# Side-chain preferences of a nanobody designed against riboflavin synthase

The starting design is a nanobody that lays all three complementarity-determining regions (CDRs), and part of its framework, against the loops and a neighbouring helix of riboflavin synthase from Enterobacteriaceae. All structures and binding outcomes described here are computed rather than measured.

Target sequence: MFTGIVQGVGKVVRVLKKDHFQQYTVKFPKNLLIPKIQVGMSISNNGCCLSVTKTENNEISFDLIRKTLEMTNFGNVQVGDLINLERSIRFGDEIGGHLMSGHIFTIAKIIKISKSKNNLIISLSPKKIESMNYILETGFIGIDGISLTVGKVLKKSFHINLIPETIRSTNISKRKIDDFVNVEIDPYTQSIVETTKRIMQKK

Starting nanobody: EVQLVESGGGLVQPGRSLTLSCAASGFLVSGQLMGWYRQAPGKQRELVAAIFVDDTEYADSVKGRFTISRDNAKNSIYLQMNSLRPEDTALYYCAAILRRGVYVIYWGQGTQVTVSS

The two are predicted to dock like this:
């Protein structure tokens, strides 16, 4: 599990296509190499929970299965891409953001970027329109592994507000209009909505 | 109002099994970090098992013997305890970590588990 407090930004150094999956390798920043990263560890990569398959100094490799390539922005991952990284937390660790599973619900397109004094406002349009049922003003959302509060919600889009620390410490400052970002909806909100749908369908 | 009510504790012989239950009210368990803690006499409270969405975590001392699970329809979590040992004797607490501005841990009253021949 994760908190959406990005611990560092890695760079993709290798992508190898296979018949049923891709192997990709990320150069990790020094601060994320301690304690030692081991094969089988779960690490958030742009909010996607991936298991380490190989370690070689500061280069950490993961397998991207077909479902991951179809449902996340890893379908278009290239060498040189910047990746938001967070190591998994344990029970009793400090929680700086909100609790996140690392399960991506959809991707969203950046449709507008605005500056508001010291902040950046990004407008996002989800690929799966049903995602809007789970996105509430003032609620929590995971965007490329970043824990954020939802701003204004429109019919097919929503806003996020980025403070200077988030802009400095994540890959979000390098994103452009028409880029796709990974979206994790709040698991608690998802549970409420799905429970309500199930009850209404049985009537 | 958040409430957690444990049940299912008791006296059992070594090697036997026991199931603890925790009924929650005031929140839905399915979207929250839930867990079981235990405290033996004279010792600090320690984590036994945790569940969040589909992820589970166990203390090393109970891996392979204990299983945490969730029933969303009953708004409850469970701890299946197999192959019980005398060192598993403790007061077992249900816990929920909920966001109230910051994350706050809520405790049940505890249920006693005693493993003795």
């Amino acid at each position: 599990m994760f908190t959406g407090i990005v611990q560092g930004v890695g760079k993709v150094v290798r992508v190898l296509k296979k018949d049923h999956f891709q192997q990709y390798t990320v150069k990790f920043p020094k601060n994320l190499l301690i304690p030692k990263i081991q094969v089988g560890m779960s690490i958030s990569n742009n909010g996607c929970c991936l298991s380490v398959t190989k370690t070689e100094n500061n280069e950490i490799s993961f397998d991207l299965i077909r479902k991951t390539l179809e449902m996340t922005n890893f379908g278009n991952v290239q060498v040189g891409d910047l990746i938001n990284l967070e190591r998994s937390i344990r029970f009793g660790d400090e929680i700086g953001g909100h609790l996140m599973s690392g399960h991506i619900f959809t991707i969203a397109k950046i449709i507008k970027i605005s500056k508001s004094k010291n902040n950046l406002i990004i407008s996002l349009s989800p690929k799966k329109i049903e995602s809007m049922n789970y996105i509430l003003e003032t609620g929590f959302i995971g965007i490329d592994g970043i824990s954020l509060t939802v701003g204004k919600v429109l019919k097919k889009s929503f806003h996020i507000n980025l403070i200077p620390e988030t802009i400095r410490s994540t890959n979000i400052s390098k994103r452009k209009i028409d880029d796709f970002v990974n979206v994790e909806i709040d698991p608690y909100t998802q549970s409420i909505v799905e429970t309500t749908k199930r009850i209404m369908q049985k009537k | 109002e958040v409430q957690l009510v444990e049940s299912g504790g008791g006296l059992v012989q070594p090697g036997r099994s026991l199931t603890l239950s925790c009924a929650a009210s005031g929140f839905l368990v399915s979207g929250q970090l839930m867990g079981w803690y235990r405290q033996a006499p004279g010792k600090q409270r320690e984590l036994v098992a945790a569940i969040f969405v589909d992820d589970t975590e166990y203390a090393d001392s109970v891996k392979g013997r204990f299983t945490i699970s969730r029933d969303n329809a009953k708004n409850s979590i469970y701890l299946q305890m197999n192959s019980l040992r005398p060192e598993d004797t403790a007061l077992y607490y249900c816990a929920a970590i909920l966001r109230r501005g910051v994350y706050v841990i809520y405790w049940g009253q505890g249920t006693q588990v005693t493993v003795s021949s």

Numbering is sequential along each chain and follows no antibody scheme. Binder residues Leu33, Tyr37, Leu47, Ala50 and Ile97 gather around target Phe91, while binder Phe52 and Tyr103 meet the loop bearing target Leu99. CDR1 also rests against the target helix, from Tyr188 to Ile192. Each mutant is made from, and compared with, the best design so far, called the incumbent.

## CDR2 and the target loops

Put simply, Phe52Met is predicted to make the nanobody hold the target less tightly. The phenylalanine lies against target Met1, Leu99, Met100 and Ser101, whereas the mutant cannot be placed reliably. A flexible methionine may be a poor substitute for a broad, rigid ring, and the starting design remains the incumbent.

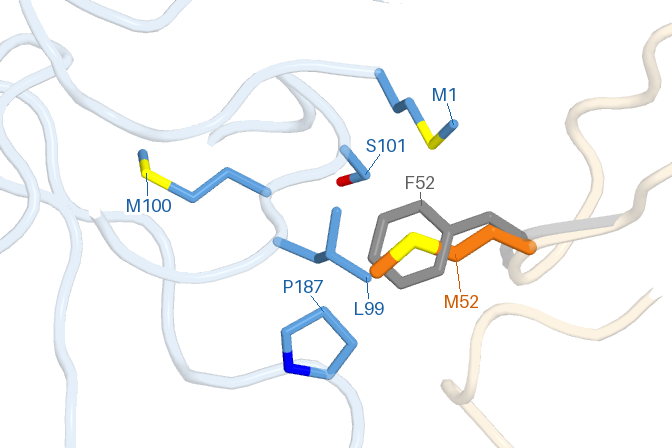
Phe52Met laid onto the earlier design's pose, with the old side chain gray, the new one orange, and target Met1, Leu99, Met100, Ser101 and Pro187 blue. Only one of the repeated predictions is pictured each time, with dashes for its possible hydrogen bonds; only those that persist from model to model count as bonds in the text.

Glu57Gln is a probable improvement on this target, and a large one. The glutamate forms a salt bridge with target Arg90 and a hydrogen bond to the Phe91 backbone. Glutamine gives up the salt bridge but bonds to the backbones of both Ile89 and Phe91, plausibly because an amide can donate hydrogen bonds as well as accept them. Binder Asp54 also gains a hydrogen bond to target His103. This mutant becomes the incumbent.

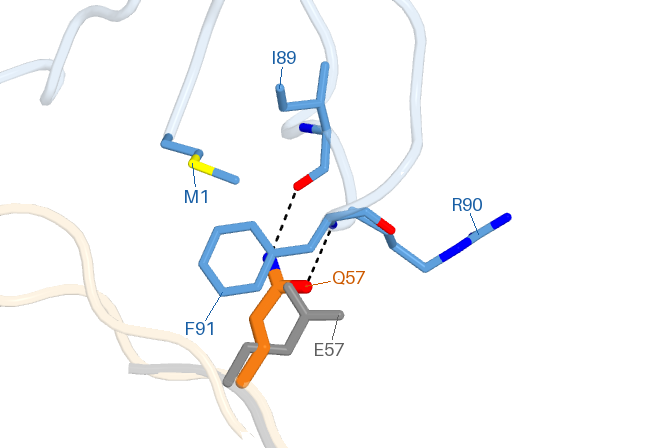
Glu57Gln beside target Met1, Ile89, Arg90 and Phe91.

## The target helix and the Leu99 loop

Together, Phe27Tyr and Leu28Ile are computed to destabilize the complex greatly. In the incumbent, binder Phe27 has no persistent target contact and Leu28 rests on target Ser191 and Thr195. The mutant yields no dependable pose, so the contacts cannot explain the loss or assign it to either replacement. Neither is kept.

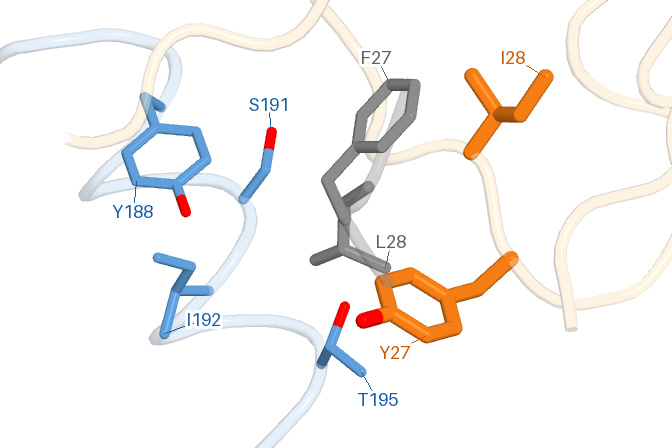
Phe27Tyr and Leu28Ile near target Tyr188, Ser191, Ile192 and Thr195.

The predicted consequence of Tyr103Phe is much weaker binding. Either ring in this CDR3 position contacts target Ile95, His98 and Leu99, but only tyrosine hydrogen-bonds to the Leu99 backbone. The bond from binder Gln57 to target Ile89 also disappears. The hydroxyl therefore seems to be an important anchor, and tyrosine stays.

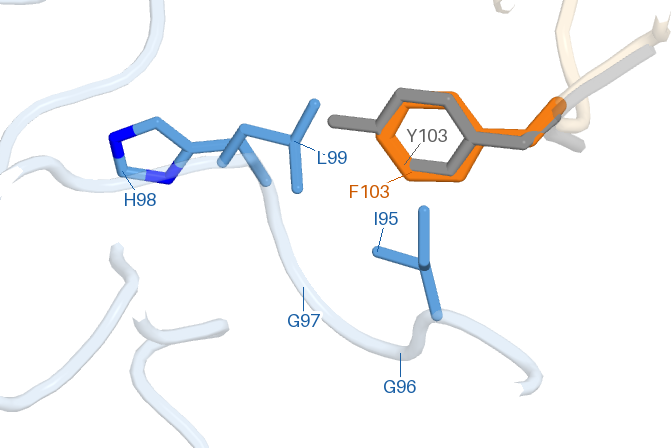
Tyr103Phe against the target loop from Ile95 to Leu99.

For Asp54Asn combined with Tyr103Phe, the modelled outcome against the incumbent is a heavy loss. The original residues hydrogen-bond to target His103 and the Leu99 backbone, respectively, and the mutant's placement is uncertain. Since Tyr103Phe is already costly alone, this rejected pair says little about Asp54Asn.

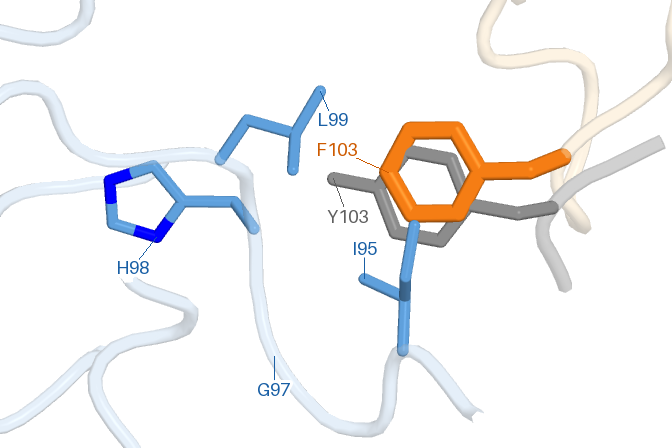
Tyr103Phe in the double mutant, with target Ile95, Gly97, His98 and Leu99.

Relative to the incumbent, Val53Lys is expected to bind far worse. The CDR2 valine sits against target Ser101 and Pro187, where a long, charged side chain may be hard to accommodate, although there is no trustworthy mutant pose to confirm this. Valine is retained.

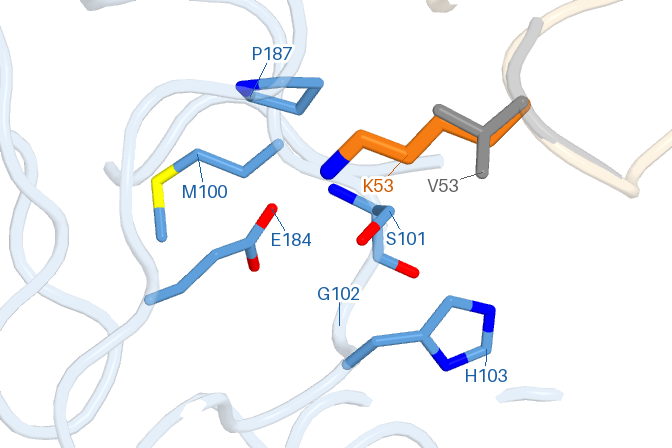
Val53Lys laid onto the earlier design's pose, among target residues including Ser101, His103, Glu184 and Pro187.

## CDR3 and CDR1 around Phe91 and Tyr188

In plain terms, Ile97Ala is predicted to tighten the nanobody's hold. Although Ile97 touches target Phe91 in the starting design, it has no steady contact in the incumbent. Alanine does meet Phe91, and binder Ala95 and Ile105 join it, while Leu28 loses touch with target Ser191. The smaller side chain apparently lets the target ring settle against CDR3, and the replacement is carried forward.

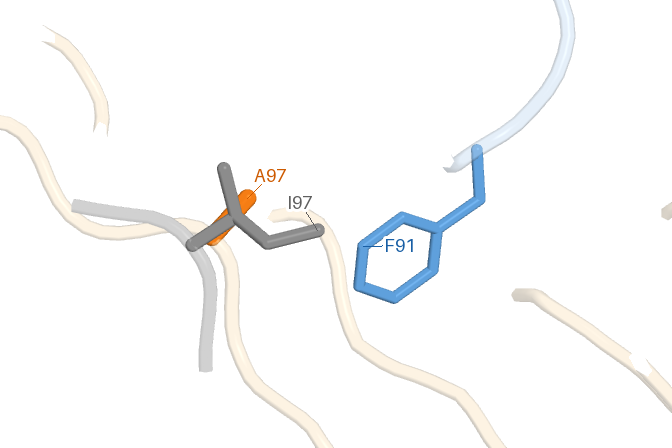
Ile97Ala next to target Phe91.

Val102Gly is, by prediction, a probable wash on this target. Neither valine nor glycine makes lasting contact from this CDR3 position, which suggests that the side chain is dispensable. The incumbent is unchanged.

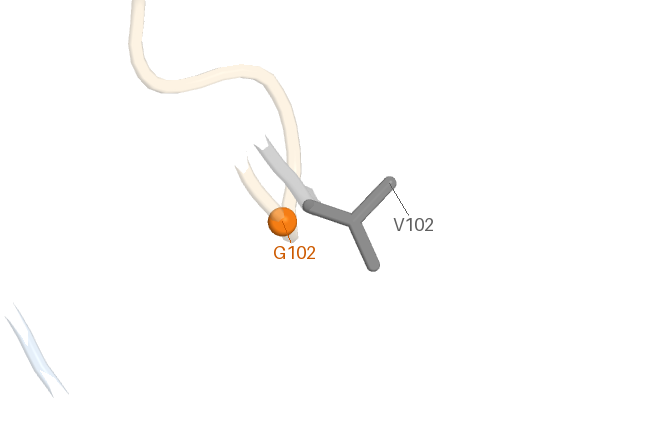
Val102Gly, with no target residue close enough to be drawn.

The computed outcome of Gln32Asn with Val102Gly is a more stable complex. The shorter CDR1 amide still lies against target Tyr188, and position 102 remains out of contact. Binder Arg99 now also reaches Tyr188, while Leu28 leaves target Ile192. Because Val102Gly alone is neutral, Gln32Asn is the likelier cause, though the two may cooperate. Both pass into the new incumbent.

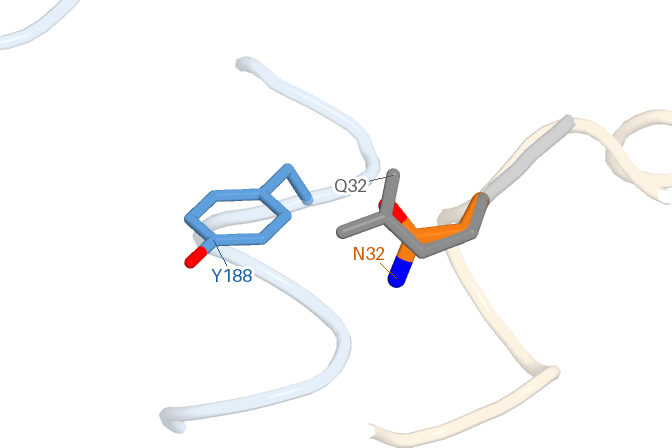
Gln32Asn beside target Tyr188.

Leu33Glu has sharply weakened binding as its expected consequence. The CDR1 leucine spans target Met1, Phe91 and Leu99; glutamate keeps the first two but loses Leu99. Placing a carboxylate among these nonpolar groups probably costs more than is recovered by the new contacts of binder Leu28 with target Ser191 and Ile192. Leucine stays.

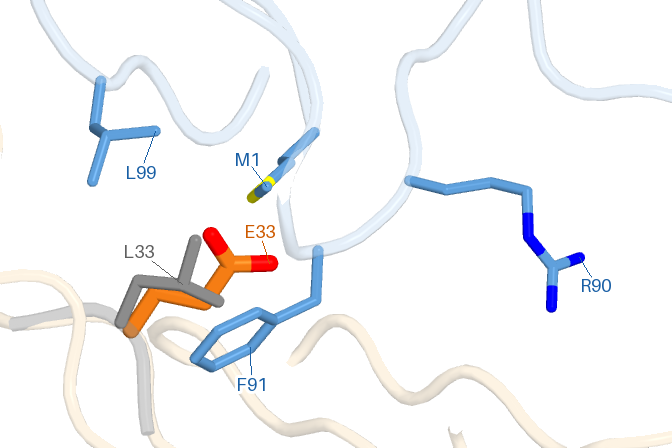
Leu33Glu among target Met1, Arg90, Phe91 and Leu99.

With the incumbent as the point of comparison, Ala97Tyr brings a predicted loss of binding. Alanine fits against target Phe91, whereas tyrosine only grazes Phe91 and Gly92. Binder Ala95 and Ile105 also lose the ring, although Leu28 regains target Ile192. As with isoleucine, bulk here seems to hinder the neighbouring residues, and alanine is kept.

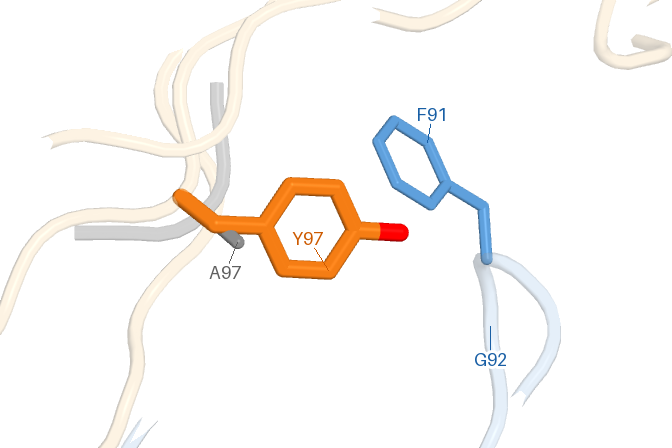
Ala97Tyr near target Phe91 and Gly92.

Compared with the incumbent, Arg99Ile is modelled to bind worse. The CDR3 arginine lies against target Phe140 and Tyr188 and forms a salt bridge with Asp186, while isoleucine retains only Phe140. New contacts from binder Leu28 to target Ile192, and from the binder Gly31 backbone to target Ser191, apparently do not make up for the lost reach and charge. The mutant is set aside.

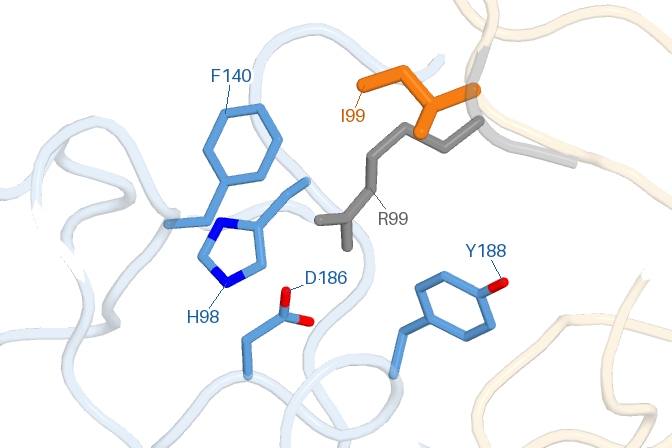
Arg99Ile with target His98, Phe140, Asp186 and Tyr188.

## The rim and centre of the interface

Simply put, Leu28Ile with Asp55Gln is predicted to leave the nanobody holding about as tightly as before. Isoleucine adds target Ile192 to the existing Thr195 contact. In CDR2, glutamine preserves the aspartate's hydrogen bond to the target Met1 backbone and adds one to that of Ser101, but binder Ser30 loses a bond to target Ser191. These changes may offset one another, and the pair is not adopted.

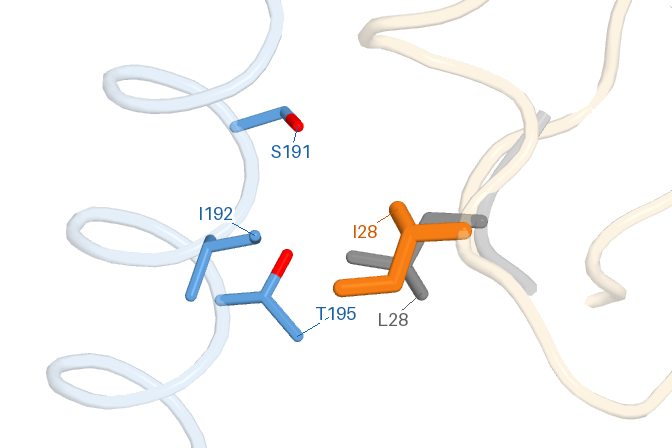
Leu28Ile alongside target Ser191, Ile192 and Thr195.

On this target, Ile105Thr is computed to make little difference. Both side chains touch target Phe91 from CDR3, and binder Leu28 picks up target Ser191 and Ile192. Threonine, also branched at the beta carbon, seems to preserve enough of the packing. The incumbent keeps isoleucine.

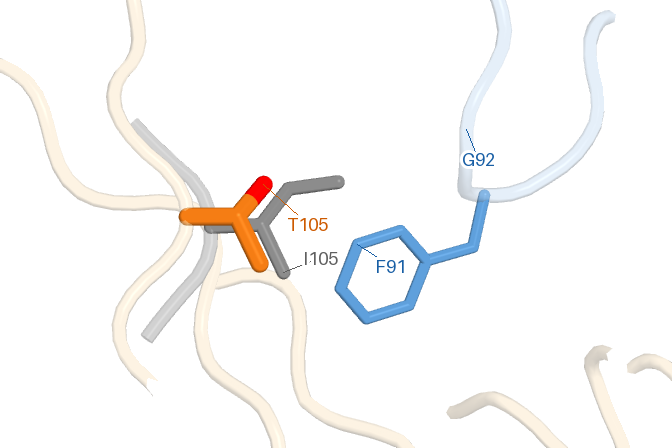
Ile105Thr beside target Phe91 and Gly92.

The predicted outcome of Phe52Trp is a strongly destabilized complex. Tryptophan meets the same target residues as phenylalanine: Met1, Leu99, Met100, Ser101 and Pro187. However, the binder Ser30 backbone loses its hydrogen bond to target Ser191, and binder Asn32 and Val53 part from target Tyr188 and Ser101, respectively. The larger ring may prop the surfaces apart, and it is not retained.

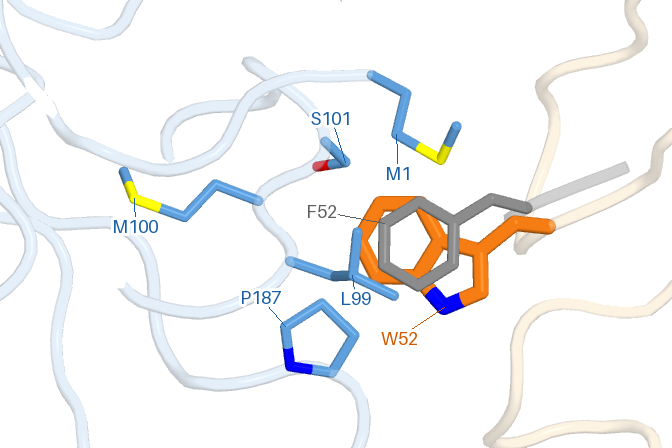
Phe52Trp against target Met1, Leu99, Met100, Ser101 and Pro187.

The modelled consequence of Leu33Ile with Ala96Pro is greatly weakened binding. Position 33 still contacts target Met1, Phe91 and Leu99, and position 96 still only brushes Phe91, but binder Ala95 loses its contact with that ring. Proline may distort the base of CDR3, or isoleucine's branching may fit poorly; their effects cannot be separated. Neither is carried forward.

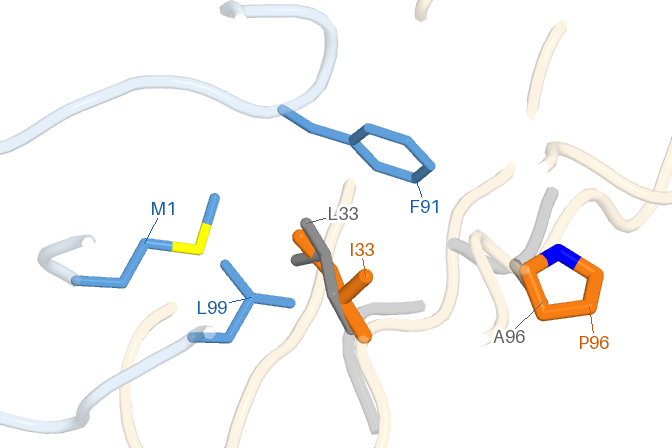
Leu33Ile and Ala96Pro near target Met1, Phe91 and Leu99.

## The interface as a whole

The best design in the series carries Gln32Asn, Glu57Gln, Ile97Ala and Val102Gly. It is predicted to bind far better than the starting nanobody, and its interface is modelled with confidence.

Final nanobody: EVQLVESGGGLVQPGRSLTLSCAASGFLVSGNLMGWYRQAPGKQRELVAAIFVDDTQYADSVKGRFTISRDNAKNSIYLQMNSLRPEDTALYYCAAALRRGGYVIYWGQGTQVTVSS

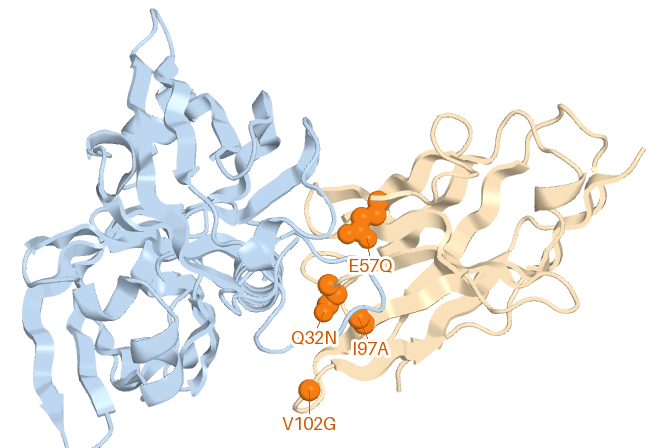
The whole final complex, with the target pale blue, the binder pale orange, and the side chains that differ from the start as orange spheres.

The predictions favor a largely nonpolar cradle for target Phe91, built from binder Leu33, Tyr37, Leu47, Ala50, Ala95 and Ile105, with a small alanine at 97. Along the target's Leu99 loop, they favor phenylalanine at binder position 52 over methionine or tryptophan, a compact valine at 53, and tyrosine with its hydroxyl at 103. The preferred polar residues are glutamine at 57 to pair with the target backbone, arginine at 99 to reach target Asp186 and Tyr188, and probably asparagine at 32.

Binder position 102 tolerates glycine and 105 tolerates threonine, while positions 27, 28, 54, 55 and 96 are varied only in pairs and remain unresolved. The predictions argue against a negative charge at 33, a long positive side chain at 53, added bulk at 52 or 97, and the removal of the polar groups at 99 and 103.